# Mutating a minibinder against an Enterococcus RinA family regulator

The target is a RinA family phage transcriptional regulator from Enterococcus.

Target sequence: MKKGTFKMLEGLIEDYPTMERYIKRVELEIEYPWQQSDDNVGGSRSTSATSATERAGLKLATDKHLRLLRERKKALDKTVQSAKPETIKIIRLWYWTKPRTKTWDGIAEEVGYSKRMCHLLRNEFIESLGKELGEIN

Starting binder: SLAEFKEELEMLRDMHEQDMKLLNDQLAKAKDPEEKAKIIAEMVQATEDQIGQVLEALKEYLAEEAAAQ

In silico complex, binder last:
Amino acid sequence: MKKGTFKMLEGLIEDYPTMERYIKRVELEIEYPWQQSDDNVGGSRSTSATSATERAGLKLATDKHLRLLRERKKALDKTVQSAKPETIKIIRLWYWTKPRTKTWDGIAEEVGYSKRMCHLLRNEFIESLGKELGEIN
Amino acid sequence: SLAEFKEELEMLRDMHEQDMKLLNDQLAKAKDPEEKAKIIAEMVQATEDQIGQVLEALKEYLAEEAAAQ
Repeated sequence: MKKGTFKMLEGLIEDYPTMERYIKRVELEIEYPWQQSDDNVGGSRSTSATSATERAGLKLATDKHLRLLRERKKALDKTVQSAKPETIKIIRLWYWTKPRTKTWDGIAEEVGYSKRMCHLLRNEFIESLGKELGEIN
Repeated sequence: SLAEFKEELEMLRDMHEQDMKLLNDQLAKAKDPEEKAKIIAEMVQATEDQIGQVLEALKEYLAEEAAAQ
């Protein structure tokens, strides 16, 4: 796996606990968009067609972003649901504990595995997520 | 094989780098000299453990190569 892909997948795992809240916030922005009055007197404004084109482009970009977020959340949900309990304990201690308080030696001791086994289980989890997202084969 | 040995060394290096980053961040936040000394001792222990794990991986590789003759 490329180092850049590995780092990207780690970032998704770190974000997982807050993803549902973030997705709901983006959904509300689409359904109930906050709209400022633009009746200001000093503004030079583009034509109505130009403004409609800009709003359509923003909505399309936002819809695409939301679709990506939902795909990532779904892949993470599935990967978490399929993972062994011991793997989830490792992922929680390294990625979902803030601030991070344990070295890999400390995690290994707590879960009752070798450091090598912890690495294998973590990498298996990351690879499963990568396959689910189509980022790796 | 040699490729599997190299992969294990990269794993050991990467995990050690992550541990050292964590301990360095903790050391930067520590205010008490006793806490700093404890963190430094943990960094030394982690480095000694790393060396032991690398040597064990080497011994396993050499044993596999001898058995494959």

All structures and binding effects here are computed rather than measured, so they may be mistaken.

## Trial 1: Met15→Gln

What happens if Met15, in the binder's first helix, becomes a polar glutamine?

Prediction: The mutant ranks lower than the starting design, which remains the template for further mutations. Met15 rests against the target's Trp104, Lys115 and His119. Losing that packing may be the cost, but the mutant cannot be placed reliably enough to tell.

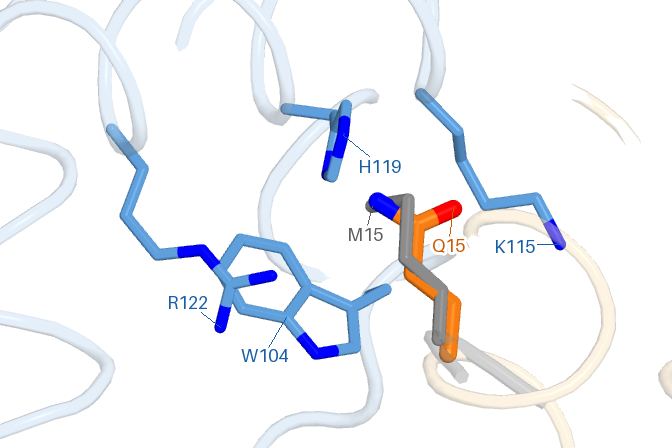
Met15→Gln, with the old side chain gray, the new one orange, and target residues Trp104, Lys115, His119 and Arg122 blue. Here and below, any dashes link polar atoms that lie close in one sampled model; the text counts only contacts that most of the models share.

## Trial 2: Asp19→Ala

One turn along the helix, what does trimming Asp19 to alanine do?

Prediction: This design is predicted to bind far worse. Although close to the target's negative Asp105, Asp19 packs against Thr103 and Trp104, hydrogen-bonds to the Trp104 backbone and forms a salt bridge with Lys115. Alanine can make neither polar interaction, a likely explanation, though the mutant's position is uncertain.

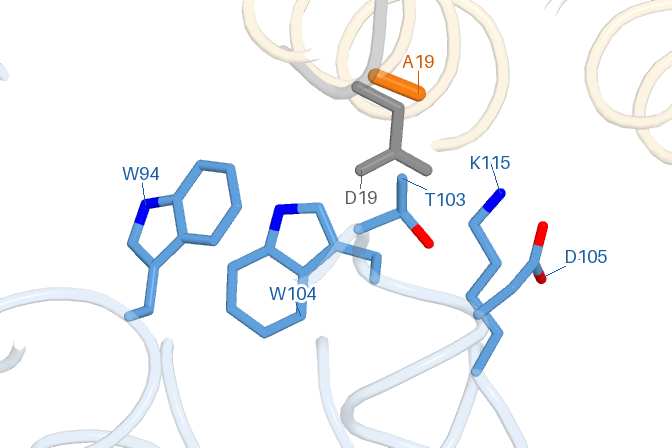
Asp19→Ala laid onto the template's pose, near target Thr103, Trp104, Asp105 and Lys115.

## Trial 3: Met15→Asp

How does the binder fare with a negative charge at position 15?

Prediction: It ranks far higher and becomes the template. Asp15 still lies against the target's Trp104 and adds a salt bridge with Arg122, which plausibly drives the gain.

The surrounding contacts shift too. Binder Glu7 gains a hydrogen bond to the backbone of target Met1, binder Met11 moves from target His119 to Phe6, and binder Arg13 approaches the target's similarly charged Lys3. Binder Glu8 loses its salt bridge with target Arg116, and binder Gln18 its hydrogen bond to Trp104.

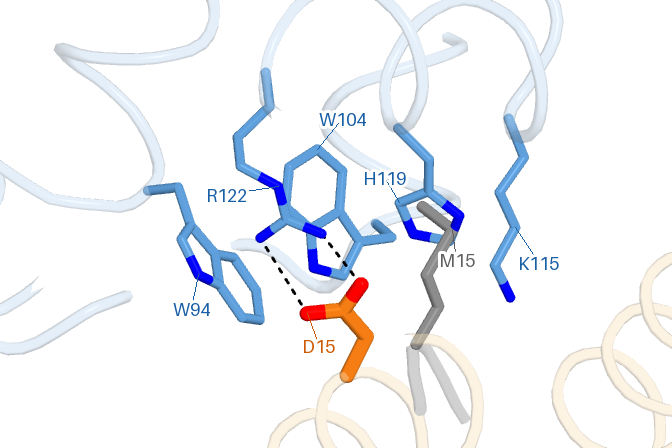
Met15→Asp among target Trp104, Lys115, His119 and Arg122.

## Trial 4: Met11→Gln

What changes when glutamine replaces Met11, also in the first helix?

Prediction: The ranking is about the same, so Met11 stays. Both side chains lean on the target's Phe6, and glutamine adds a hydrogen bond to its Asn123. That bond may only repay the cost of taking an amide out of water.

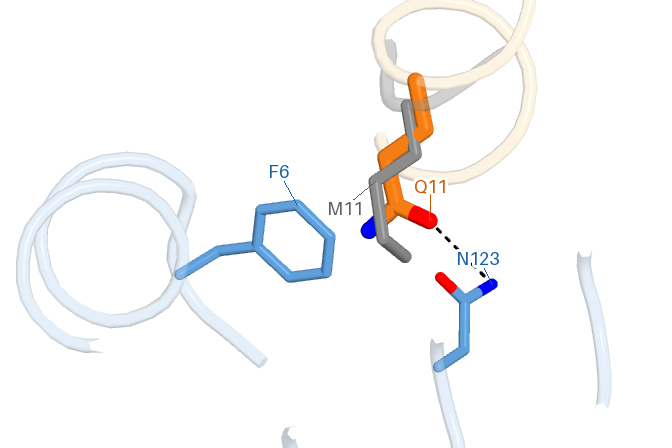
Met11→Gln beside target Phe6 and Asn123.

## Trial 5: Asp15→Ser

What if the binder's Asp15 gives way to a small, neutral serine?

Prediction: The mutant ranks far lower. Serine touches and hydrogen-bonds to the target's His119, but the Trp104 packing and Arg122 salt bridge are gone. Binder Met11 slips from target Phe6 back to His119, among other shifts. Since glutamine also fares poorly here, charge seems to matter more than polarity alone.

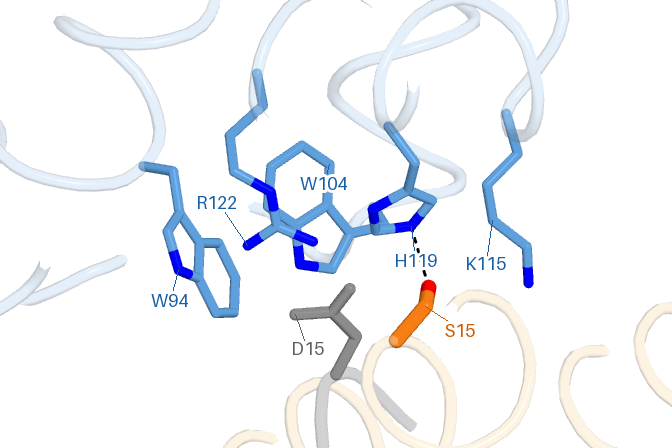
Asp15→Ser with target Trp104, His119 and Arg122.

## Trial 6: Arg13→Ile

Does it matter if the first helix carries isoleucine in place of Arg13?

Prediction: The design ranks about level with the template, which is kept. Arg13 sits near the target's positive Lys3, while isoleucine makes no lasting contact. Any relief from repulsion may be offset at binder Asp14, which loses its salt bridge with Lys3 and ends up near the target's negative Glu10.

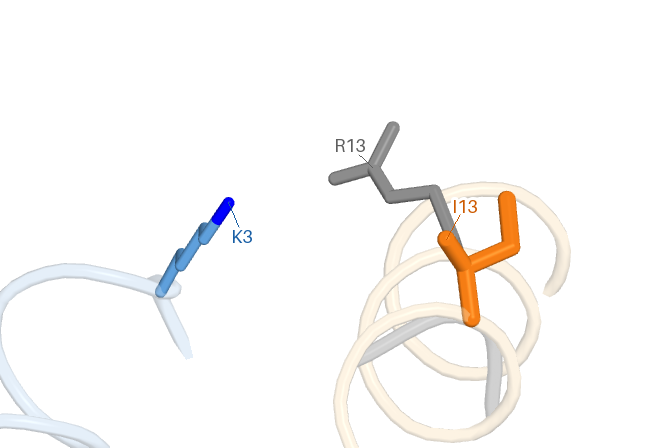
Arg13→Ile next to target Lys3.

## Trial 7: Asp19→Thr

How does threonine compare with aspartate at binder position 19?

Prediction: Threonine is predicted to bind far worse. No dependable placement emerges, so its contacts are unknown. A neutral, branched side chain may be unable to reproduce aspartate's fit against target Thr103 and Trp104, including the backbone hydrogen bond.

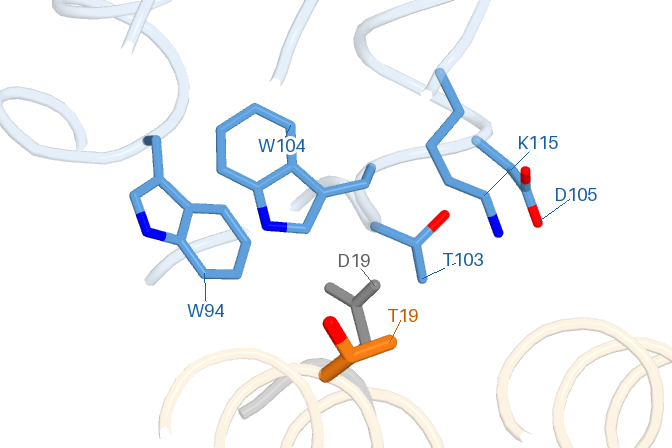
Asp19→Thr near target Thr103, Trp104 and Asp105.

## Trial 8: Asp19→Ser

And what about unbranched serine at the same position?

Prediction: It too ranks far lower. Ser19 keeps the contact with target Thr103 and the hydrogen bond to the Trp104 backbone, but no longer packs against Trp104. A hydrogen bond alone seems insufficient: all three replacements point to a need for aspartate's shape and charge.

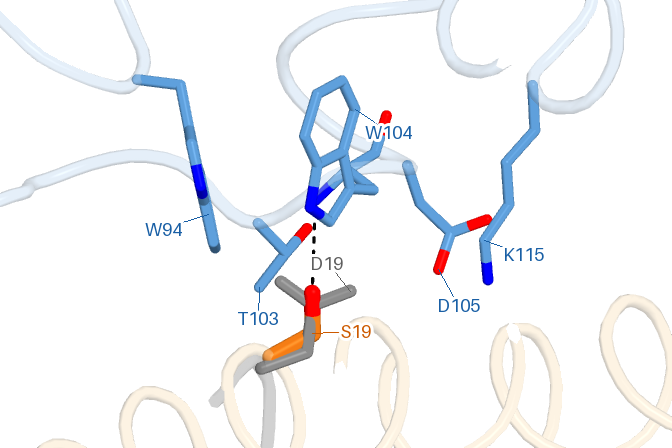
Asp19→Ser alongside target Thr103, Trp104 and Asp105.

## Trial 9: Met11→Asp

What does an aspartate do at binder position 11?

Prediction: The mutation ranks lower. Asp11 gives up methionine's packing against target Phe6 and only grazes Asn123, although binder Glu8 regains its salt bridge with target Arg116. Methionine and glutamine both reach the aromatic ring, so aspartate is probably too short, and its charge may suit the spot poorly.

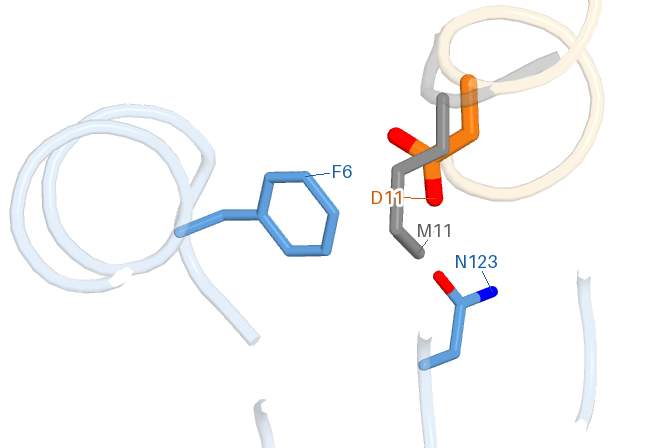
Met11→Asp with target Phe6 and Asn123.

## Trial 10: Asp49→Ser

In the binder's second helix, what follows from turning Asp49 into serine?

Prediction: The design is predicted to bind better and takes over as the template. Asp49 sits close to the target's Asp105, negative beside negative. Serine instead hydrogen-bonds to both Asp105 and target Lys115, so the gain probably comes from exchanging repulsion for favorable polar contacts.

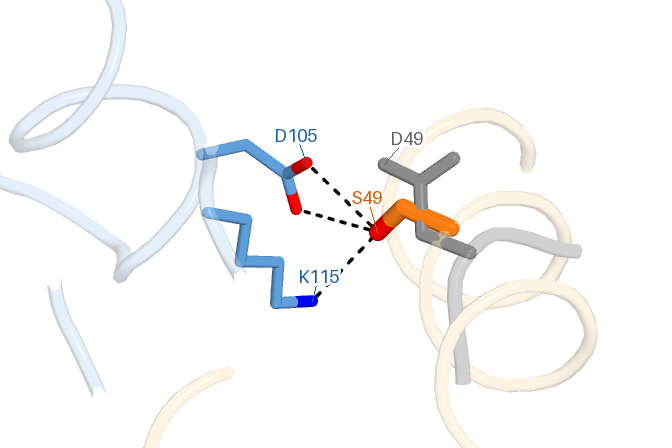
Asp49→Ser beside target Asp105 and Lys115.

## Trial 11: Glu60→Gln

Further along that helix, what is the effect of neutralizing Glu60?

Prediction: The ranking hardly moves, and the template keeps Glu60. A salt bridge with the target's Arg116 becomes a hydrogen bond to the same residue, suggesting that a neutral polar partner serves about as well.

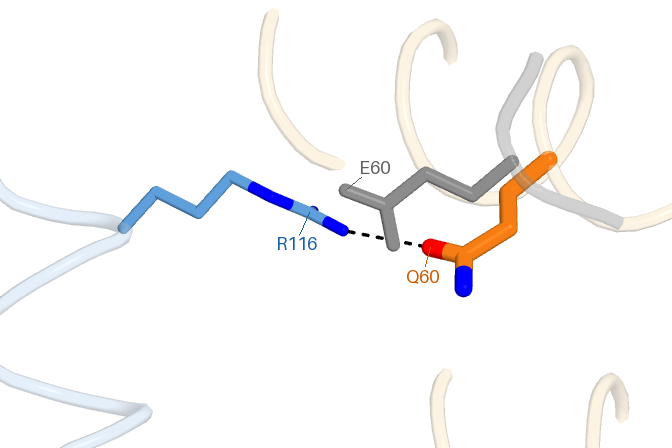
Glu60→Gln next to target Arg116.

## Trial 12: Leu22→Asp

Back in the first helix, how does aspartate compare with hydrophobic Leu22?

Prediction: The two rank about equally, so leucine stays. Leu22 lies against the target's Lys102 and Thr103, whereas Asp22 packs against its Arg100 and forms a salt bridge there. Among other changes, binder Gln18 loses its hydrogen bond to Arg100, and binder Asp14 its salt bridge with target Lys7. Gains and losses appear to cancel.

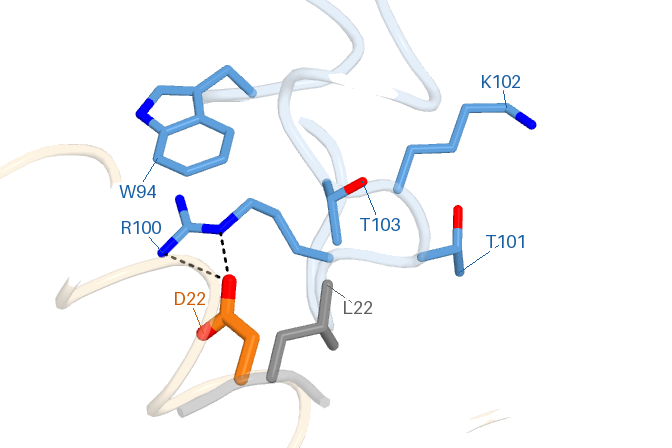
Leu22→Asp by target Arg100, Lys102 and Thr103.

## Trial 13: Leu22→Glu

Where does glutamate, one carbon longer than aspartate, rank at position 22?

Prediction: It ranks lower than the template. Glu22 gives up leucine's packing and merely brushes the target's Arg100. Binder Asp19 gains contact with target Trp94, as in the previous trial, but without a salt bridge at position 22 that seems too little compensation.

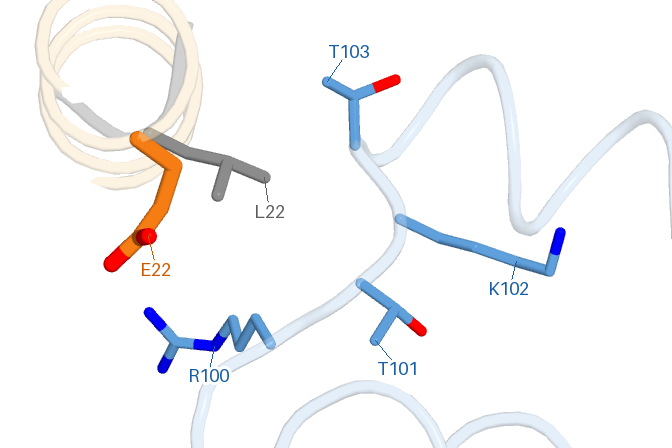
Leu22→Glu near target Arg100, Thr101, Lys102 and Thr103.

## Trial 14: Glu56→Arg

What comes of reversing the charge at Glu56, in the second helix?

Prediction: Modelled binding is essentially unchanged, and the template stands. Either side chain packs against the target's Arg116, though arginine brings two positive charges together. The contacts do not explain why that carries no clear penalty.

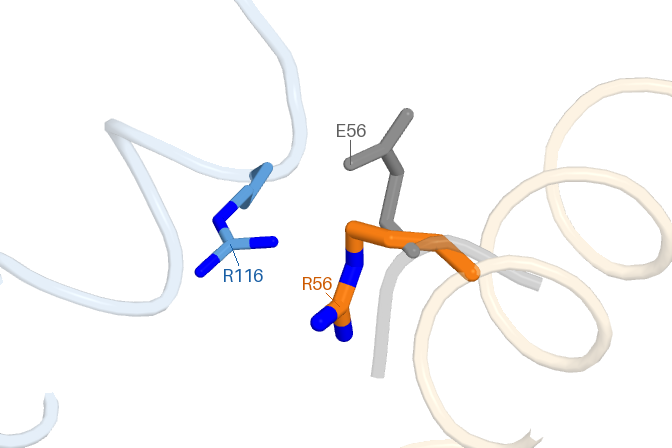
Glu56→Arg beside target Arg116.

## Trial 15: Leu23→Tyr

What if Leu23, in the first helix, grows into a tyrosine?

Prediction: The mutant is predicted to bind worse. Tyrosine keeps leucine's packing against the target's Thr103 and adds a hydrogen bond to it. However, binder Ser49 loses its hydrogen bonds to target Asp105 and Lys115, so the larger ring may disturb more than it contributes.

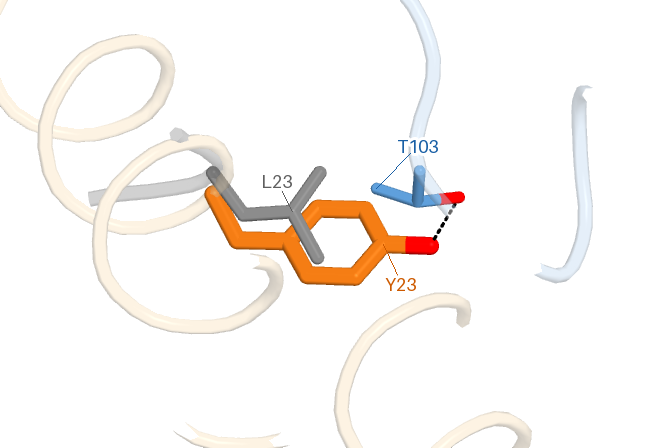
Leu23→Tyr with target Thr103.

## Trial 16: Met11→Asp

How does aspartate at position 11 fare now that the template carries Ser49?

Prediction: This time it ranks far lower. The packing against target Phe6 disappears, Asp11 finds no stable partner, and the binder sits differently on the target. This again suggests that position 11 needs to reach Phe6, though the contacts leave the larger penalty unexplained.

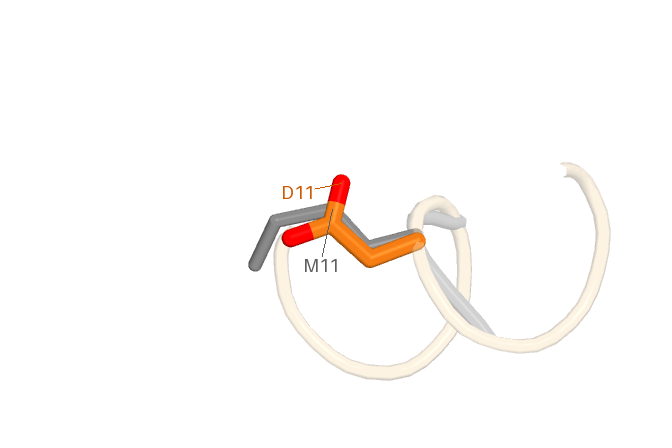
Met11→Asp, with the old binder laid onto the new pose.

## Met15→Asp + Asp49→Ser

The best design carries Met15→Asp + Asp49→Ser. It ranks far higher than the starting binder, and its interface is predicted with confidence.

Final sequence: SLAEFKEELEMLRDDHEQDMKLLNDQLAKAKDPEEKAKIIAEMVQATESQIGQVLEALKEYLAEEAAAQ

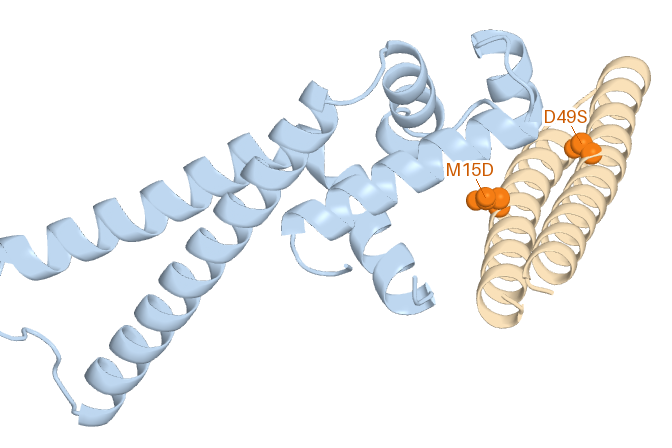
The final complex, with the target pale blue, the binder pale orange and the side chains from Met15→Asp + Asp49→Ser as orange spheres.

## What does this target want from a binder?

The predictions favor two aspartates on the binder's first helix: Asp15 to pair with target Arg122 beside Trp104, and Asp19 to fit against target Thr103 and Trp104 and bond to the latter's backbone. Position 11 does best with a side chain long enough to reach target Phe6, such as methionine or glutamine. On the second helix, a small, neutral serine at 49 suits the target's Asp105 and Lys115.

Binder positions 13, 56 and 60 tolerate the replacements tried, and 22 accepts leucine or aspartate. For better predicted binding, avoid neutral residues at 15 and 19, aspartate at 11 or 49, glutamate at 22 and tyrosine at 23.